Designing a nanobody against a ferric uptake regulator

A phenylalanine on a helix lies at the heart of this site, among small polar residues, tyrosines and arginines. It belongs to our target, a ferric uptake regulator family protein from Lachnospiraceae.

Target sequence: MSCKIHPESYDEIIERNWPEGFKKTKQRIDIYKILYSNHEPLSAAEIYSLLNNEHPKEMYAFSTIYRNLIAFEKAGVISKTILSTEENAVYELNNGKHRHYAVCLKCHKKIPLGTCPLHEISHEIEHSIPGFEITGHNLEVYGYCNDCK

Starting nanobody: QVQLQESGGGLVQAGGSLRLSCAASGRTSDLDFMGWFRKAPGKEREFVAAIFLAAGDIYYADSVKGRFAFSRDNAKNTVYLQMNSLKPEDTAVYYCVAEEYDDREDDDGNALQYWGQGTQVTVSS

Predicted structure:
Amino acid sequence: MSCKIHPESYDEIIERNWPEGFKKTKQRIDIYKILYSNHEPLSAAEIYSLLNNEHPKEMYAFSTIYRNLIAFEKAGVISKTILSTEENAVYELNNGKHRHYAVCLKCHKKIPLGTCPLHEISHEIEHSIPGFEITGHNLEVYGYCNDCK
Amino acid sequence: QVQLQESGGGLVQAGGSLRLSCAASGRTSDLDFMGWFRKAPGKEREFVAAIFLAAGDIYYADSVKGRFAFSRDNAKNTVYLQMNSLKPEDTAVYYCVAEEYDDREDDDGNALQYWGQGTQVTVSS
């Protein structure tokens, strides 16, 4: 059995995950790297700040970043979440798993839940509604994080 | 062409408030974004707050969330930035920016931007 001890480079990760027929532009690769290196979901404004701090000479326009986020979502590269307590949508790389978040009502930190709680009750829902096919859900948890108690 | 007129800057003590205004005139029908950026000496321009005009989504930089409030008067093509709890770190020239959407930009293009001349905000300690 062989074991890989080297972390994947960005080029390797992008090559493995990039959808067929989706154009690789510099701005899309730069946005992808921001999303990959940040393990929290990010708003368009957060992506703008991080991206232009990393690439100050490019000076990407805000609306251009936003339109590329729309293209990423359409291509299945990212997921968009609108938290009910937030005015801004947040974006994260689509790794085949959906995520749910606990939102601190004081500092607004978004803490990922480990697993989707709905997985454990899906059979009960399907039994109570015969023939119903679950295709989606929304779950948010609100409270105060340890730093804000 | 689009013309942007900022107003409302000035000198204020820390903890104080100012309200910036930006009116857009000219060919504004293709605008889909208006917002505020700021430039402090020795620093790069920094995003502050903005709205996507059609969707109505409002975005804030983390450094101003909870202190600044963005609003819009659709009838006048005017956006406002209410700046509360001002800090010396907020000292900068504040620029209004408007951007046009162009479908071809989905490939490699960048949005066409219009910038105001800027208004100075100075927060003394």

Every structure here, and every verdict on binding, is computed rather than measured. Numbering runs sequentially along each chain, without an antibody scheme.

At the start, binder F33, F47 and F52 surround that phenylalanine, target F62, while the binder's long CDR3 loop reaches target Q27, S63, T64 and R67. Each candidate mutates the best binder so far, called the reference, and is compared with it.

1. True or false: F33V in CDR1, with Y101R and D108G in CDR3, would favor binding? Result: True, as predicted, and this becomes the reference. Binder V33 keeps target S63 but releases F62, R101 rests against target R67 despite their like charges, and G108 only grazes target T25. Binder E99 gains a hydrogen bond to the target's F62 backbone. Smaller side chains may let the loops settle, but no single mutation can take the credit.

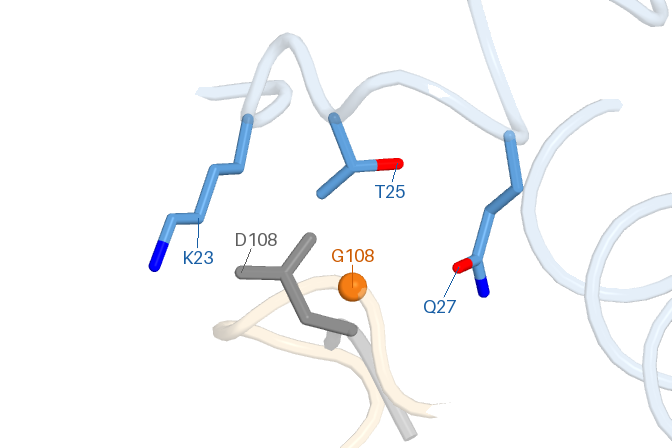
D108G near target K23, T25 and Q27, with the old side chain gray, the new one orange and target residues blue. Each close-up shows one of several predicted models, with close polar atoms joined by dashes; the discussion ignores those that don't recur across predictions.

2. Which direction does affinity move with F52I in CDR2? Result: Upward, by prediction, and I52 is carried forward. Isoleucine still touches target F62 and Y66 but leaves target S63, which now hydrogen bonds to binder D32. The compact side chain plausibly keeps the nonpolar contact while making room for a polar partner.

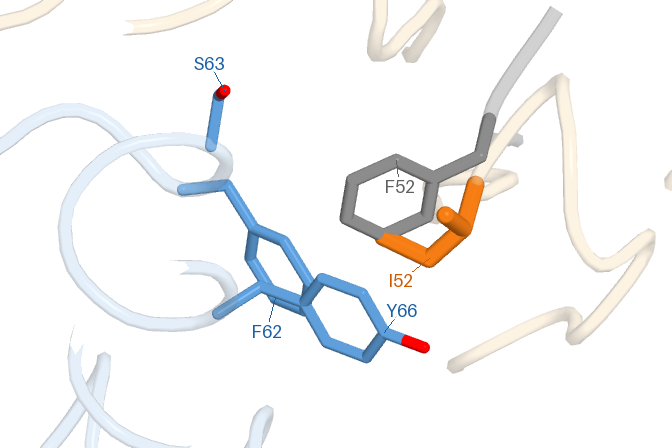
F52I beside target F62, S63 and Y66.

3. Claim: a candidate with I52H and the CDR3 mutations E99I and E100L binds about as well as the reference. True or false? Result: False; predicted binding is worse. The pose shifts, H52 loses target Y66, and position 100 stays peripheral. Isoleucine cannot reproduce binder E99's hydrogen bonds to the target backbone at F62 and S63, a likely part of the cost.

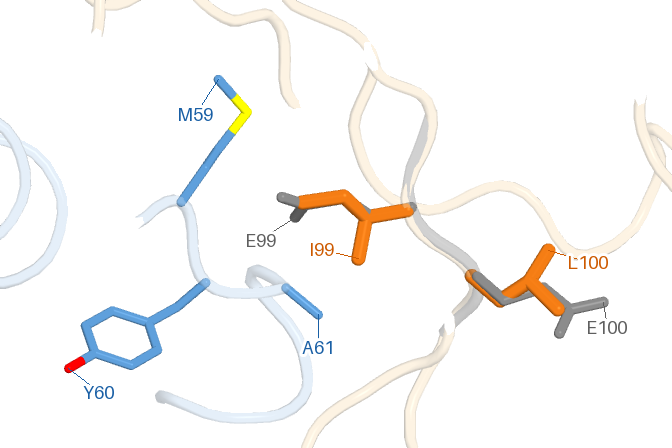
E99I and E100L near target M59, Y60 and A61, with the old binder laid onto the new pose.

4. True or false: Y59K in CDR2, with E105Q and N110T in CDR3, would favor binding? Result: False; predicted binding is far worse. No reliable pose emerges, so we can only ask what is at stake. In the reference, binder Y59 covers target A44, A45, F62 and N88, and binder N110 hydrogen bonds to target T64 and nearby backbone. Either seems more costly to replace than binder E105, which merely brushes target R28.

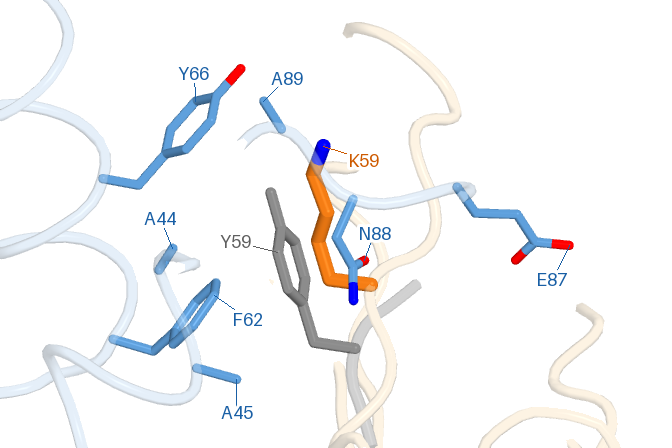
Y59K among target A44, A45, F62, Y66 and N88.

5. Where does affinity go with D32E in CDR1, I52P in CDR2 and D106K in CDR3? Result: Steeply downward, in the model. Binder E32 keeps the salt bridge to target R67 but loses S63, and P52 loses target F62. The charge reversal at binder 106 removes a salt bridge to target R28, as expected when lysine faces arginine.

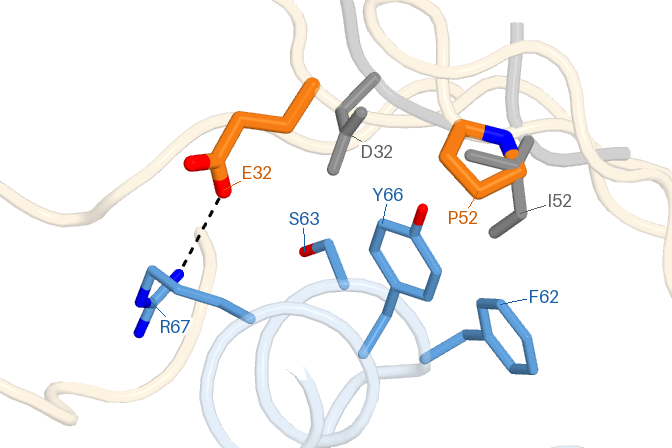
D32E and I52P beside target F62, S63, Y66 and R67.

6. Claim: with D32E alone, candidate and reference bind about equally. True or false? Result: True, by prediction, and D32 stays. The longer acid still bonds to target S63 and R67, although binder D106 loses its bridge to target R28. The previous decline therefore probably reflects I52P, D106K or the combination.

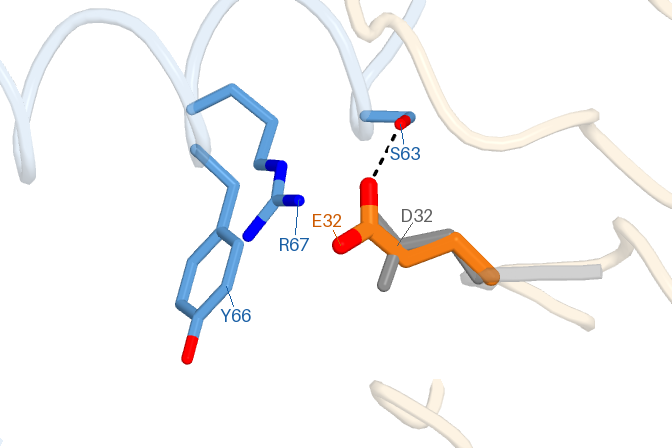
D32E beside target S63, Y66 and R67.

7. True or false: G108D and L112I, both in CDR3, would favor binding? Result: False; they are predicted to disfavor it. The restored aspartate leans on target T25, giving up glycine's backbone hydrogen bond to target Q27, and binder D32 loses target S63. Position 112 has no lasting target contact either way. Glycine's flexibility may suit this loop, though an indirect effect of L112I remains possible.

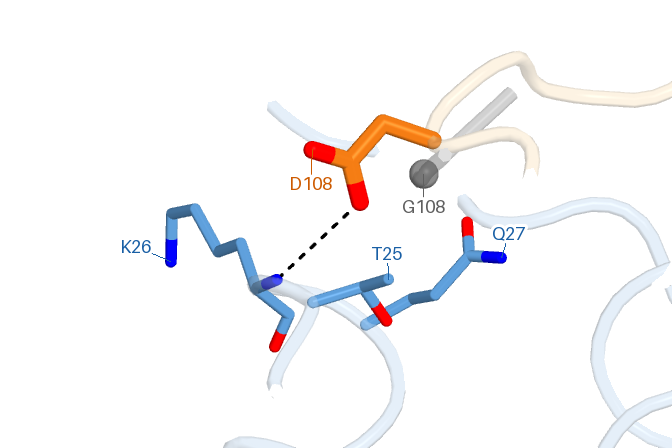
G108D near target T25, K26 and Q27.

8. Which way does affinity move with E99L, A111M and Q113L in CDR3? Result: Far downward, by computation. In the reference, binder E99 bonds to the target backbone, A111's backbone bonds to target T64, and Q113 touches target A61. The candidate has no trustworthy pose to inspect, but a leucine side chain cannot supply glutamate's hydrogen bonds.

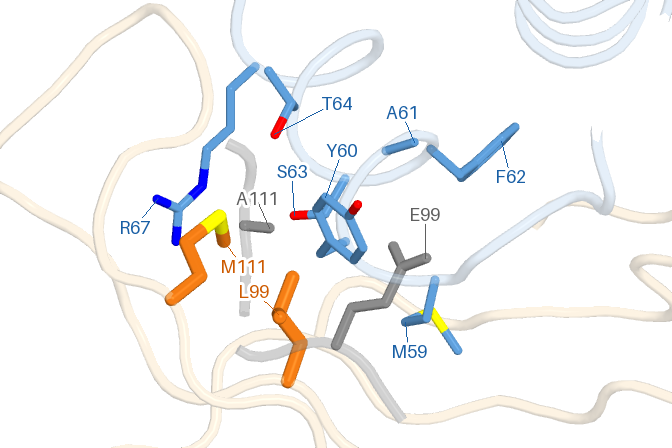
E99L and A111M near target A61, F62, S63 and T64.

9. Claim: I58T in CDR2, with E99W and G108N, leaves binding about equal. True or false? Result: False; modelled binding is much worse. Binder W99 lies against target A61, F62 and S63 without the old hydrogen bonds, suggesting that bulk is a poor substitute for them. Binder T58 and N108 also lose backbone bonds to target N88 and Q27, respectively.

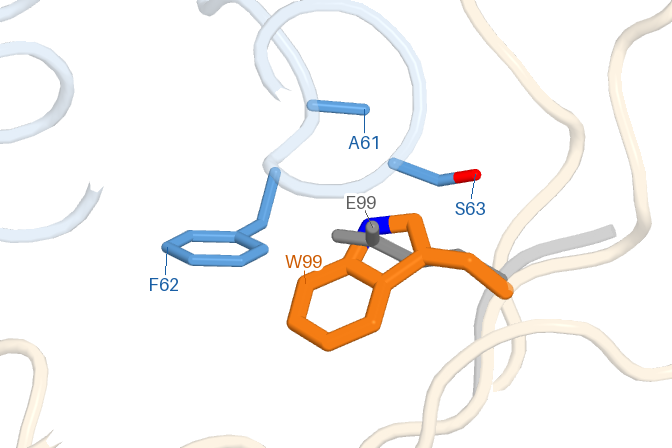
E99W beside target A61, F62 and S63.

10. True or false: I58K, E99Q and D106L would favor binding? Result: False; predicted binding weakens. Binder K58 keeps its backbone bond to target N88, and Q99 retains the bonds to the target backbone. However, L106 trades a salt bridge with target R28 for a backbone bond, and binder D32 loses its bridge to target R67 while binder D103 gains one. These mixed contacts settle little, though losing negative charge near arginines may matter.

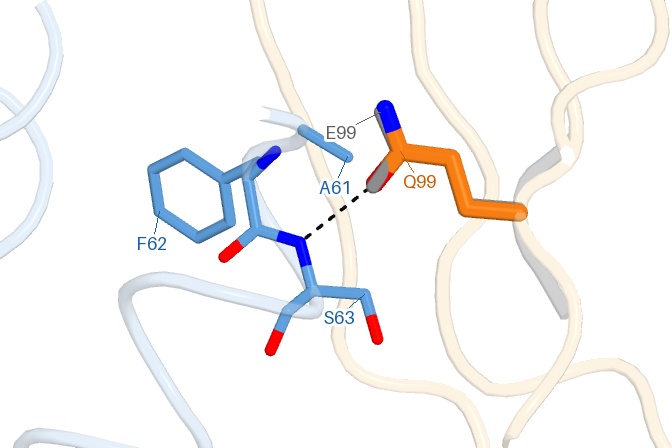
E99Q beside target A61, F62 and S63.

11. Which direction does affinity take with I52D and I58E? Result: Downward, by prediction. Binder E58 preserves the backbone bond to target N88, but D52 loses target F62 and scarcely reaches Y66. Binder V33 also slips off target F62. A short, charged side chain probably fits poorly against these aromatic rings.

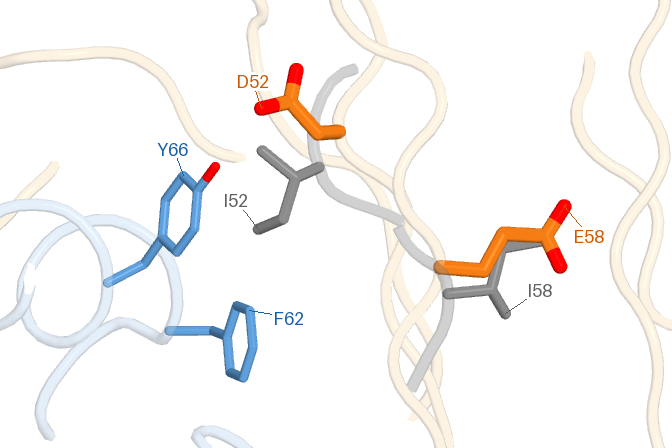
I52D and I58E with target F62 and Y66.

12. Claim: a candidate with D57E in CDR2 and R104S in CDR3 matches the reference. True or false? Result: False; it is predicted to bind better and becomes the reference. Where D57 only skims target Y66, the longer E57 rests against it and forms a hydrogen bond. Position 104 goes from no steady contact to grazing target Q27. Binder E100 and D102 gain backbone bonds to target S63, so both added reach and a resettled CDR3 could contribute.

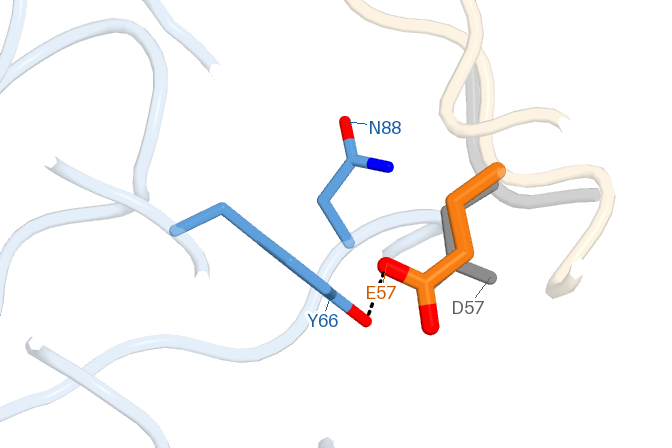
D57E near target Y66 and N88.

13. True or false: R101Y and Q113K would favor binding? Result: False; computed binding is far weaker. Is that surprising? Binder Y101 still touches target R67, now without like charges, and K113 adds a bond to the target's M59 backbone. Yet binder D32, E100 and D102 all lose hydrogen bonds to target S63, which may outweigh those gains and a new bond from binder E99.

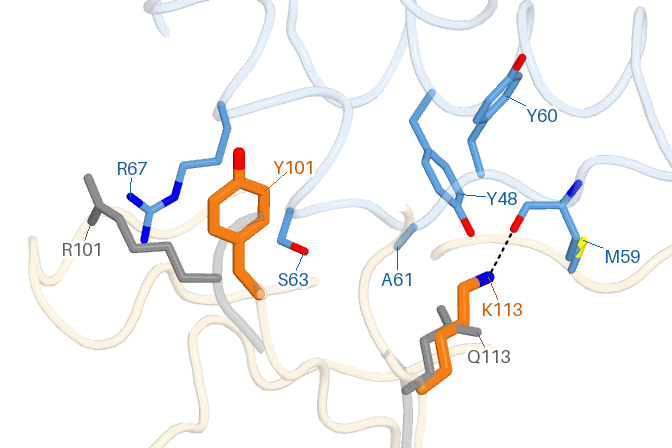
R101Y and Q113K near target M59, A61, S63 and R67.

14. Where does affinity move with V33A, D102G and N110P? Result: Downward, in the model. Binder A33 no longer reaches target F62, and G102 gives up bonds to target S63 and T64. Proline lacks the amide of binder N110, and the bonds to target T64 and the backbone of E58, M59 and A61 disappear. Any of these losses could contribute.

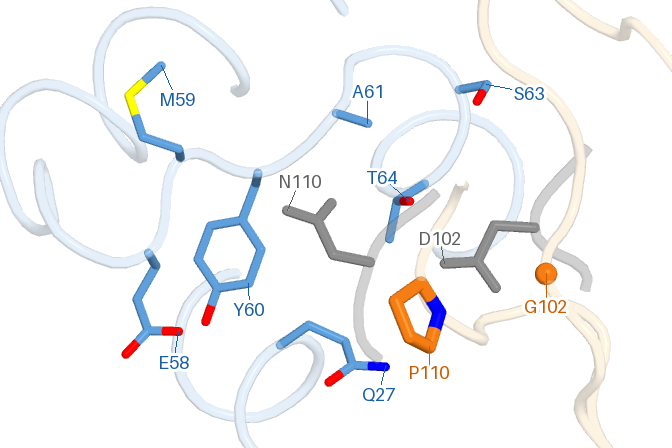
N110P and D102G near target E58, M59, A61, S63 and T64.

15. Claim: I52L, Y59V and A111Q leave binding about unchanged. True or false? Result: False; predicted binding falls sharply. Binder L52 keeps target Y66 but loses F62, while V59 keeps target F62 but loses A44, A45 and N88. Binder Q111 exchanges a backbone bond to target T64 for bonds to target S63 and R67, apparently too little to offset the thinner packing.

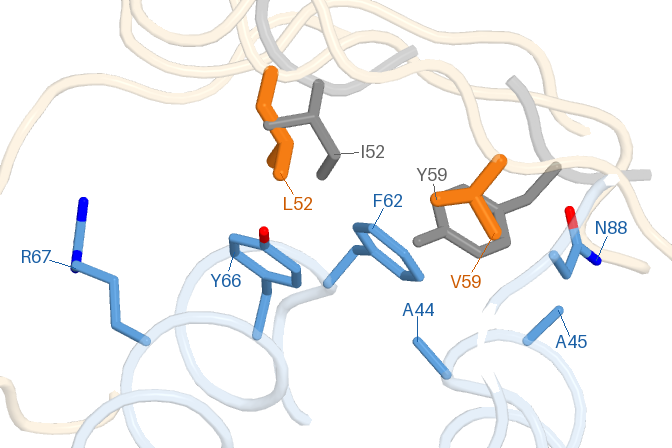
Y59V and I52L among target A44, A45, F62, Y66 and N88.

16. True or false: E99F and E105W would favor binding? Result: False; they are predicted to disfavor it strongly. Binder F99 still touches target A61 and F62 but makes no hydrogen bonds there. W105 abandons glutamate's salt bridge with target R28 and lies against target R67, N68 and A71. CDR2 loses contacts too, suggesting that the disturbance spreads.

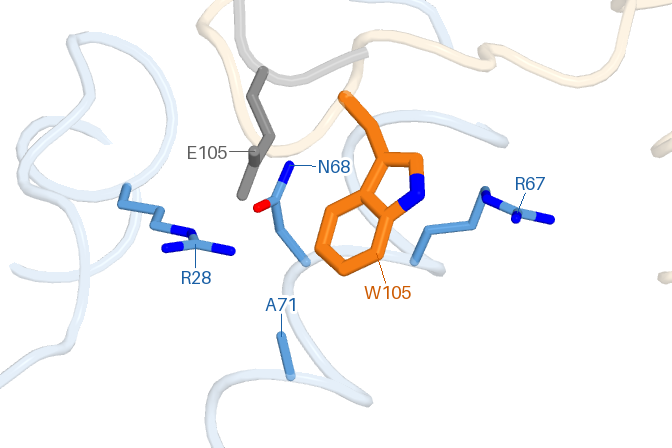
E105W near target R28, R67, N68 and A71, with the old binder laid onto the new pose.

The best design is candidate 12, which carries F33V, F52I, D57E, Y101R, R104S and D108G. It is predicted to bind far better than the start, with a confidently modelled interface.

Final sequence: QVQLQESGGGLVQAGGSLRLSCAASGRTSDLDVMGWFRKAPGKEREFVAAIILAAGEIYYADSVKGRFAFSRDNAKNTVYLQMNSLKPEDTAVYYCVAEERDDSEDDGGNALQYWGQGTQVTVSS

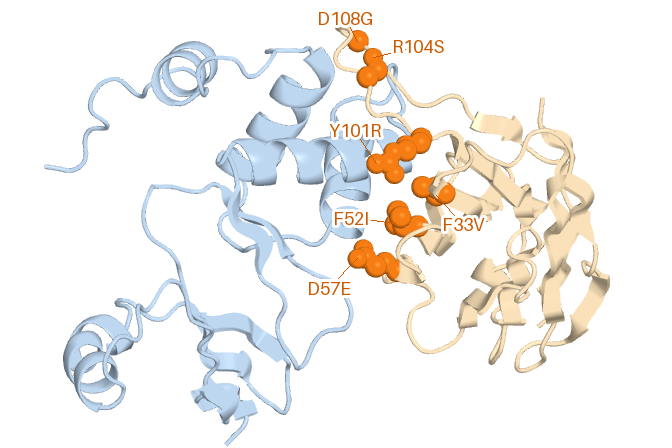
The whole final complex, with the target pale blue, the binder pale orange and side chains that differ from the start as orange spheres.

So what does this target want? Around target F62, Y66 and Y48, the predictions favor a fitted nonpolar surface, supplied by binder V33, I52 and Y59 with framework F37 and F47. Isoleucine at 52 is the only improvement shown in isolation. At the edge of this patch, binder E57 has the length to hydrogen bond to target Y66.

Along target A61 to T64, the predictions favor hydrogen bonding partners: binder E99, D102, N110 and either acid at 32. Binder D32 and E105 also pair with target R67 and R28, respectively, while glycine at 108 brings the binder's backbone to target Q27.

The predictions argue against hydrophobic replacements at binder 99, charge or proline at 52, and giving up the ring at 59 or the amide at 110. Those warnings all come from combined mutations, so each is an inference about the individual position.